# Fitting a Minibinder to a CopY Family Regulator

The binder covers a largely hydrophobic surface, formed by helices and a connecting loop and bordered by arginines, on a CopY family transcriptional regulator from Actinomycetes. The 64-residue minibinder meets this target mainly through two helices of its own.

Target sequence: MRPFGELEAAIMAELWRRGEPATVRDVLGALNSSRNLAYTTVMTVMDNLHRKGQLTREMSGRAWLYRPVRTRAEHAAALLQDVLAESGDQQEVLMHFVADLQPDAVAQLRTAVDAARNERRSAPGGRA

Starting binder: SDDDEKMFQLGLQAIRLPTYYGNKYFMKENEDGKFVPETEADEKGYNEYMAAAIRIILKFLRSQ

Predicted structure:
């Protein structure tokens, strides 16, 4: 998945902040608190995001209501997956990266390792 | 088991990458240099993201 352009990112961030479907006018109003965008500029970008599968939409009265296909969390996880898929040195990236772990992440990792083990133990071939 | 413990140890290093992105997208650095969520929504988003990201990392490590 490619990174969003600047305006695309601003639109997606606003839609994720809202947490509910929005029209082009809604997004325009929110972004124009700090920008000076034309309606047709925002409309064109939101239509393109829909065409690219980043937004869904449904007609409500006279206007389309748009919503993100993915939550913010799902989008961030998809970017991570793309980084791993596109890297030629995936193991080097993973094994040399530096960041302090949050305590909950260690517990989540243990749970996920245990869950994967249980799936392997459930396989029909376990007695061979 | 030894295999599960080895996977856990590899995972401890490997999940630093998704932690970097999680801190960046969902957290703010406080005066002590620690990353903390600004809102309950950011905290929930971080936890959802990390759960998904850890599964991605473990799937990748198992495929090696």
């Amino acid at each position: 998945m490619r990174p969003f352009g600047e305006l695309e990112a601003a639109i997606m961030a606003e839609l994720w902040r809202r947490g509910e479907p929005a029209t082009v006018r809604d997004v325009l109003g929110a972004l124009n608190s700090s920008r000076n965008l034309a309606y047709t500029t925002v409309m064109t970008v939101m239509d393109n995001l829909h065409r690219k599968g980043q937004l869904t939409r449904e007609m409500s009265g006279r206007a389309w209501l748009y919503r993100p296909v993915r939550t913010r969390a799902e989008h961030a996880a998809a970017l991570l997956q793309d980084v791993l898929a596109e890297s030629g040195d995936q193991q080097e990236v993973l094994m040399h990266f530096v960041a302090d772990l949050q305590p909950d992440a260690v517990a989540q990792l243990r749970t996920a390792v245990d869950a994967a083990r249980n799936e392997r133990r459930s396989a029909p071939g376990g007695r061979a | 088991s030894d295999d599960d413990e080895k996977m856990f140890q590899l995972g401890l290093q490997a999940i630093r990458l998704p932690t970097y992105y999680g801190n960046k997208y969902f957290m703010k650095e406080n005066e002590d240099g620690k990353f903390v969520p600004e809102t309950e929504a950011d905290e929930k988003g971080y936890n959802e993201y990390m759960a998904a990201a850890i599964r991605i990392i473990l799937k990748f490590l198992r495929s090696q």

Every structure and outcome here is a model's prediction, untested by experiment. Each step edits the binder and is compared with the current lead, the best design up to that point.

## Around the target's loop and the helix after it

What happens with I15L, which exchanges one isomer for another in the binder's first helix?

Prediction: The variant ranks better and becomes the current lead. Like the isoleucine, the leucine rests against target Leu101, Ala105 and Leu109. Since the partners stay the same, any explanation is an inference: leucine branches farther from the backbone and generally suits a helix better.

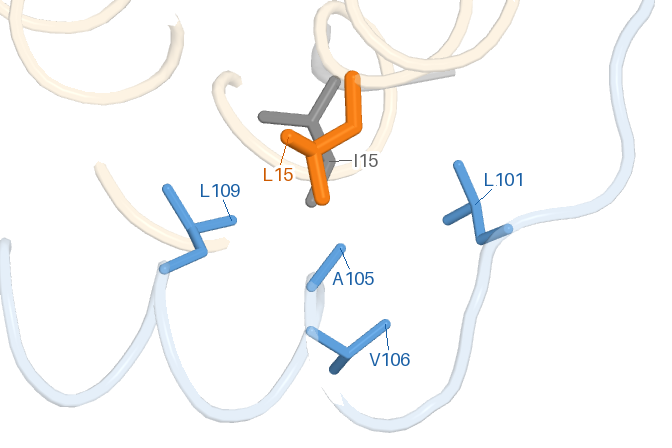
I15L beside target Leu101, Ala105, Val106 and Leu109, with the old side chain gray, the new one orange and target residues blue. Each close-up shows one of several predicted models, with close polar atoms joined by dashes; some don't hold up in repeat predictions, and the text doesn't count them.

What about T19I and Y20K, a little farther along that helix?

Prediction: The pair is computed to be strongly unfavorable. In the current lead, binder Thr19 meets target Ala99, and binder Tyr20 lies against target Phe97. The variant cannot be placed reliably. Trading an aromatic ring for a charge beside phenylalanine may be costly, but either edit could be responsible.

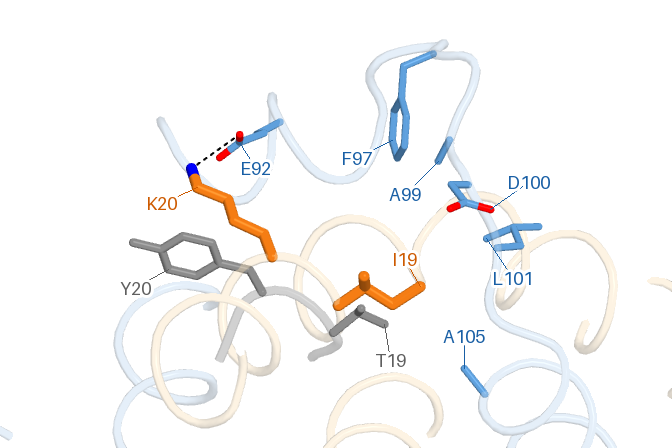
T19I and Y20K near target Phe97, Ala99, Asp100 and Leu101.

How does the binder respond to F8W in its first helix and R62M at the end of its second?

Prediction: These edits are expected to enhance affinity, and both are kept. The larger ring holds on to target Leu109 and Arg110 and also reaches Val106. Methionine only brushes target Ala116 and Arg120, but the edit removes a positive charge from beside that arginine. Broader packing and less repulsion may both contribute.

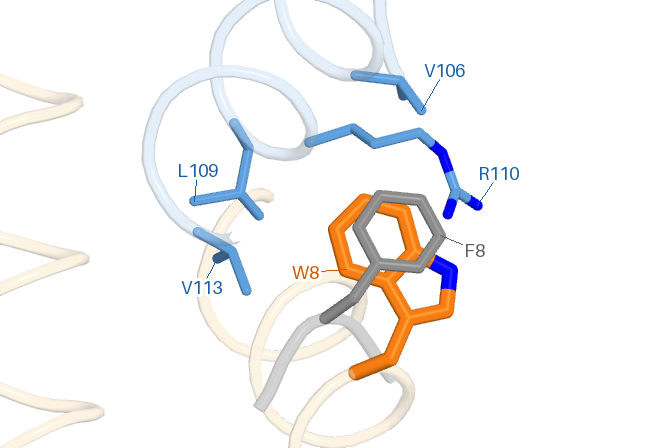
F8W with target Val106, Leu109, Arg110 and Val113.

What follows from N23L, which replaces a polar side chain in the first helix?

Prediction: It ranks far worse. Binder Asn23 only grazes target Ala99 and Gln102, and leucine grazes just Gln102. Such light contacts do not explain so large a drop, although asparagine might support the binder's local shape.

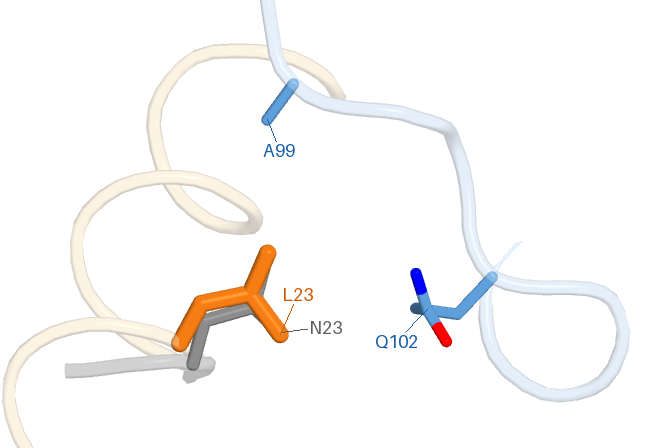
N23L near target Ala99 and Gln102.

## The central hydrophobic patch and its flanks

Suppose we edit both helices, with L17I and I56G?

Prediction: The combination is predicted to be damaging. At binder position 17, isoleucine keeps most of leucine's partners but trades target Leu84 for Leu79. Binder Ile56 covers target Ala77, Leu80 and Gln81, whereas glycine scarcely reaches Ala77. Lost packing and a more flexible helix are plausible causes, though the edits are not separated.

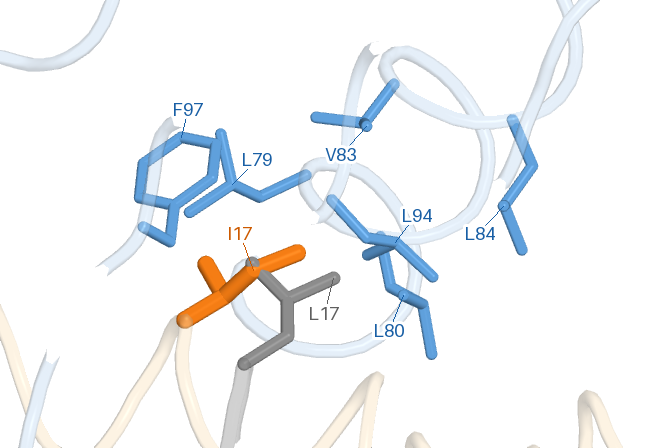
L17I among target Leu79, Leu80, Val83, Leu84, Leu94 and Phe97.

Where do Q13A and F26Y, both in the first helix, leave the design?

Prediction: It ranks worse. Alanine meets target Gln91 and Leu94, where glutamine only skims Met95. Binder Phe26 contacts target Arg72 and Ala73, but tyrosine retains only Arg72. The added hydroxyl may fit this edge poorly, though the alanine could also be at fault.

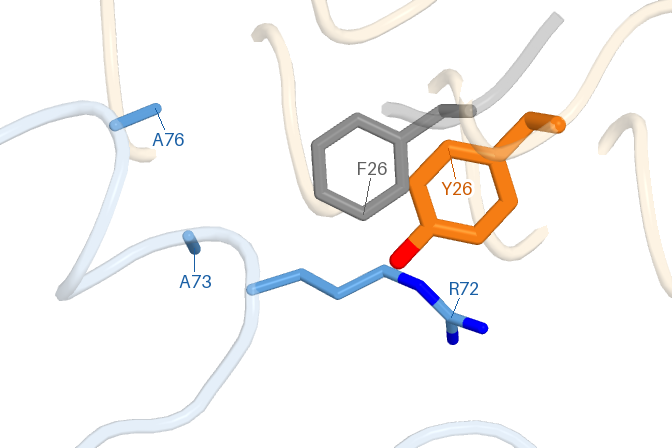
F26Y beside target Arg72, Ala73 and Ala76.

What if L15V and F60I put a smaller, beta-branched residue in each helix?

Prediction: This is expected to reduce affinity sharply, and no dependable bound arrangement emerges. In the current lead, Leu15 sits against target Leu101, Ala105 and Val106, while binder Phe60 covers target Gln90 and Leu94. The replacements may underfill both sites and make the helices less stable.

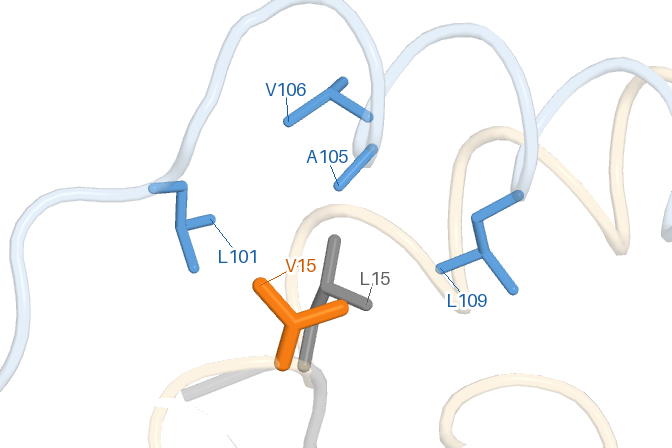
L15V overlaid on the earlier design's pose, with target Leu101, Ala105, Val106 and Leu109.

How does Q13W fare alongside the second-helix edit I57L?

Prediction: The pair is computed to be unfavorable. Tryptophan lies against target Leu94 and Met95, a fuller contact than glutamine makes. Binder Ile57 lightly touches target Leu84 and Leu109, and leucine keeps only the former. Binder Leu10 also loses target Gln91, so the bulky ring may gain its contacts at its neighbors' expense.

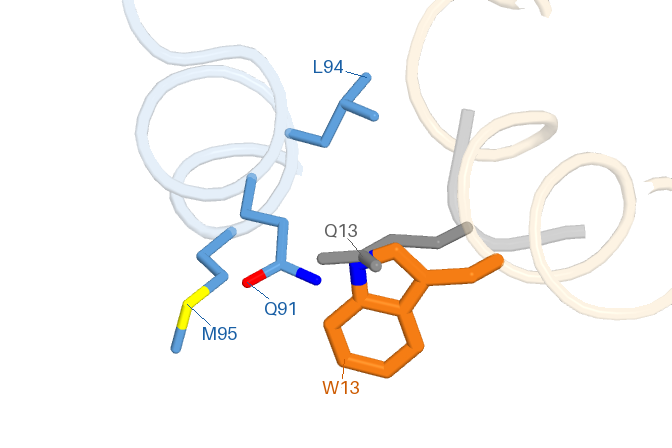
Q13W with target Gln91, Leu94 and Met95.

## Along the binder's second helix and across from it

What comes of enlarging one side chain in each helix, with A14I and I54W?

Prediction: The variant ranks far worse, and its position on the target is uncertain. In the current lead, Ala14 abuts target Leu94, and binder Ile54 meets target Gln108 and Leu109. Both already reach the surface, so extra bulk at either could push the proteins apart.

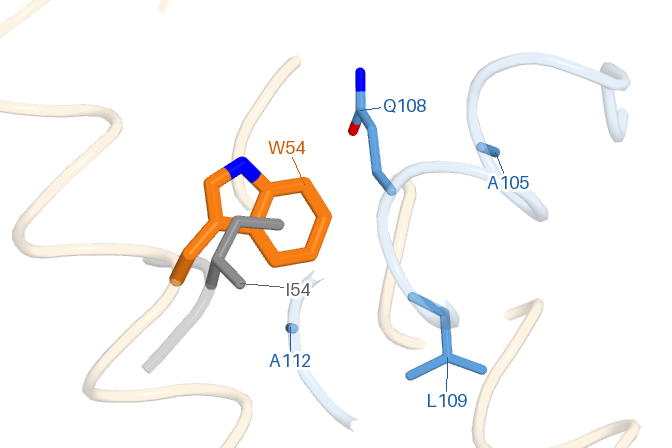
I54W near target Ala105, Gln108, Leu109 and Ala112.

And what of shortening one second-helix side chain, with L58V?

Prediction: The edit is predicted to be deleterious. Binder Leu58 spans target Ala112, Val113 and Ala116, while valine misses Ala116. Alanines project very little from a helix, so the binder probably has to supply the reach.

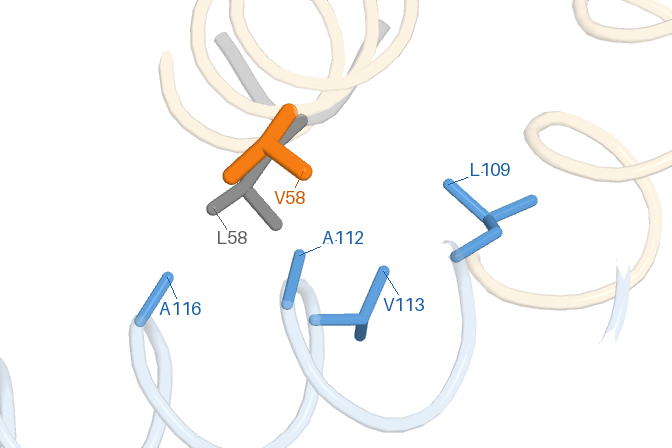
L58V against target Leu109, Ala112, Val113 and Ala116.

What is the effect of Y21H in the first helix with the charge reversal E48K in the second?

Prediction: Together they are predicted to be severely damaging. Binder Tyr21 lies across target Leu79, Leu80 and Val83, but histidine makes only a glancing contact with Leu79. Either residue at binder position 48 just brushes target Ala73. A smaller, more polar ring probably covers this nonpolar patch poorly, though the charge may matter too.

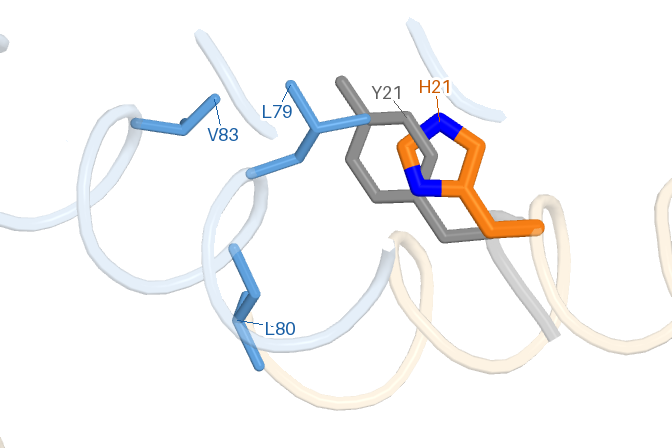
Y21H beside target Leu79, Leu80 and Val83.

How does the second helix take an aromatic ring, with I56F?

Prediction: The edit is computed to be highly unfavorable. Phenylalanine keeps target Ala77, Leu80 and Gln81 and adds Leu84, but binder Leu17 loses its own contact with that leucine. The ring may be crowding the shared patch: touching more residues need not mean fitting better.

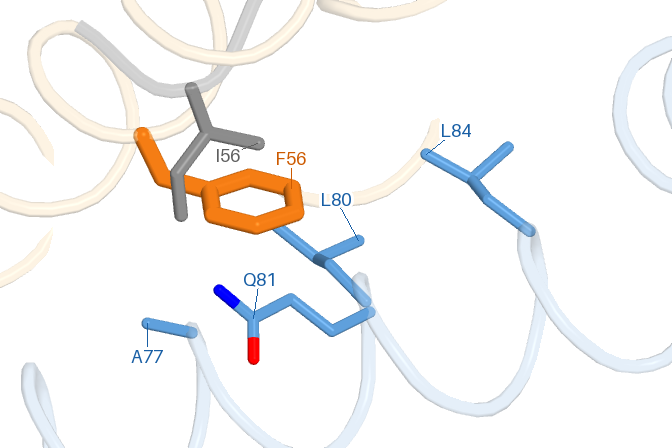
I56F with target Ala77, Leu80, Gln81 and Leu84.

## The contact face of the binder's first helix

What do Q13M and P18A do together within the first helix?

Prediction: They are predicted to be advantageous, and both enter the current lead. Methionine settles against target Gln91, Leu94 and Met95, and alanine preserves proline's contact with target Leu80. Alanine also has the backbone NH that proline lacks, which may steady the helix. Methionine's flexibility may help, but alanine and tryptophan at binder position 13 also added contacts in pairs that ranked worse, so neither edit can take sole credit.

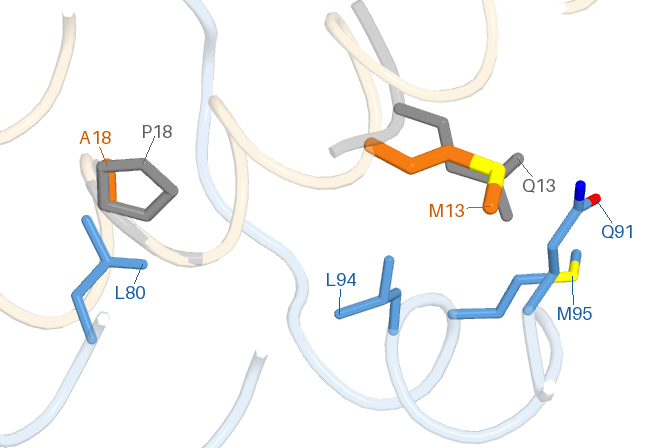
Q13M and P18A with target Leu80, Gln91, Leu94 and Met95.

What changes with L17Y at the center of the interface and M62A at its edge?

Prediction: The pair is predicted to be roughly neutral, and the current lead stays. Tyrosine gives up target Leu80, Leu84 and Phe97, keeps Val83, gains Leu94 and Met95, and hydrogen bonds to the Gln91 backbone. Alanine drops methionine's faint contacts with target Ala116 and Arg120. Gains and losses may cancel.

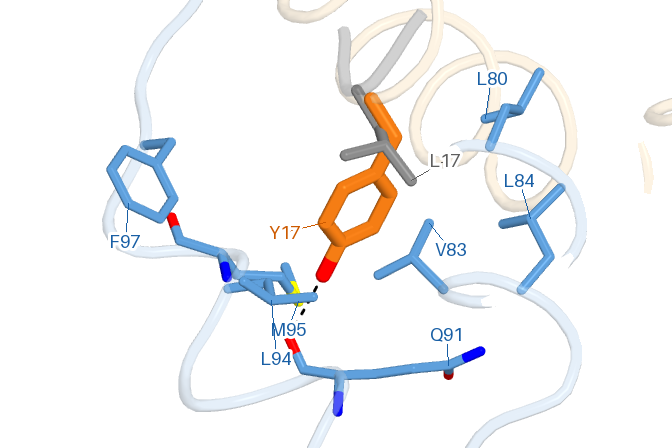
L17Y among target Leu80, Val83, Leu84, Gln91, Leu94, Met95 and Phe97.

What about M7Y and F26D, toward opposite ends of the first helix?

Prediction: The variant ranks far worse and has no convincing placement on the target. In the current lead, Met7 hardly reaches target Arg117, while binder Phe26 rests on target Arg72 and Ala73. Aspartate could pair with arginine but lacks the ring's packing surface. That loss is a plausible cause, although M7Y cannot be excluded.

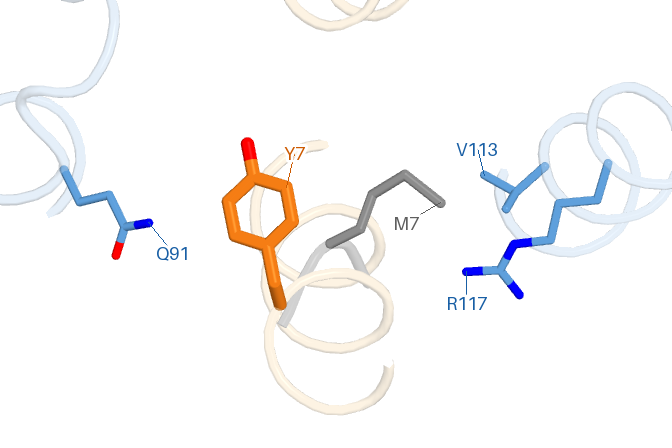
M7Y overlaid on the earlier design's pose, with target Gln91, Val113 and Arg117.

How does binder position 15 respond to a ring, with L15Y?

Prediction: The edit is expected to reduce affinity greatly. Tyrosine retains target Leu101, Ala105 and Leu109 but loses Val106, and nearby binder Leu12 loses target Leu101 and Val106. The long, polar-tipped side chain seems to disturb a cluster that leucine fits well.

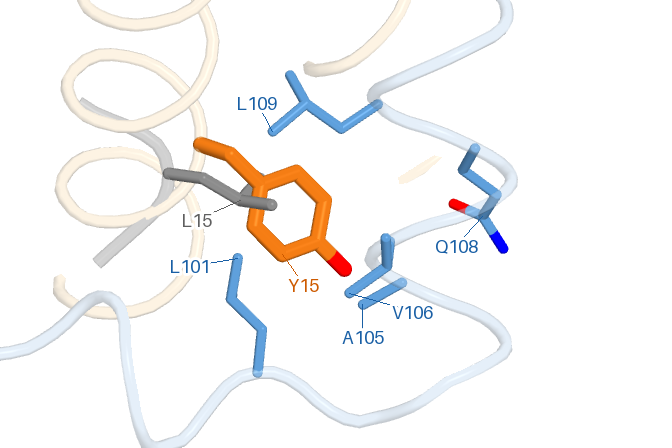
L15Y beside target Leu101, Ala105, Val106, Gln108 and Leu109.

What results from Y21I and I57V, which trim a side chain in each helix?

Prediction: The pair is predicted to be beneficial and is carried forward. Isoleucine keeps target Leu79 and Leu80 and exchanges Val83 for Ala76, while valine maintains the contact with target Leu109. Binder Arg16 also gains packing along target Phe97, Val98 and Ala99. Unlike histidine, isoleucine is wholly nonpolar, which may suit this patch, but its contribution is not isolated.

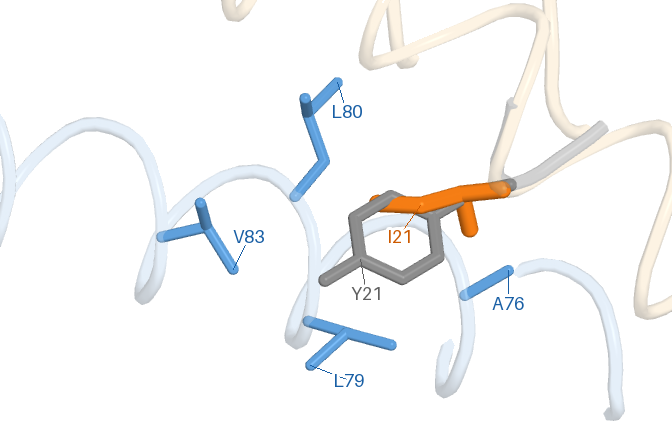
Y21I with target Ala76, Leu79, Leu80 and Val83.

## The interface as a whole

The best design overall combines F8W, Q13M, I15L, P18A, Y21I, I57V and R62M. It ranks far better than the start, and its interface is predicted with confidence.

Final binder: SDDDEKMWQLGLMALRLATYIGNKYFMKENEDGKFVPETEADEKGYNEYMAAAIRIVLKFLMSQ

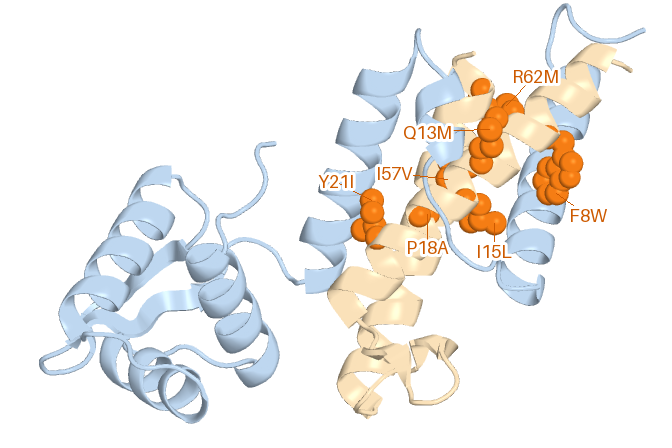
The final complex, with the target pale blue, the binder pale orange and side chains that differ from the start as orange spheres.

The predictions favor hydrophobic side chains matched in size to each site. Single edits give the clearest evidence: leucine at binder position 15 for the cluster around target Leu101 and Leu109, isoleucine at 56 beside target Leu80, and leucine at 58 against target Ala112 and Val113. They also favor asparagine over leucine at 23.

Paired edits give less certain support to binder Trp8, Met13, Ala18, Ile21 and Val57, and to an uncharged residue at 62 near target Arg120. Binder Leu17 occupies the central patch, where tyrosine appears tolerated alongside M62A. Binder Tyr20, Tyr25, Phe26 and Phe60 supply aromatic packing, and binder Asp4 and Asp42, never varied, form modelled salt bridges to target Arg117 and Arg72, respectively.

The predictions argue against aromatic rings at binder positions 15 and 56 and against shortening Leu58. More tentatively, they discourage extra bulk at 14 and 54, glycine at 56, histidine at 21, and charges in place of the rings at 20 and 26.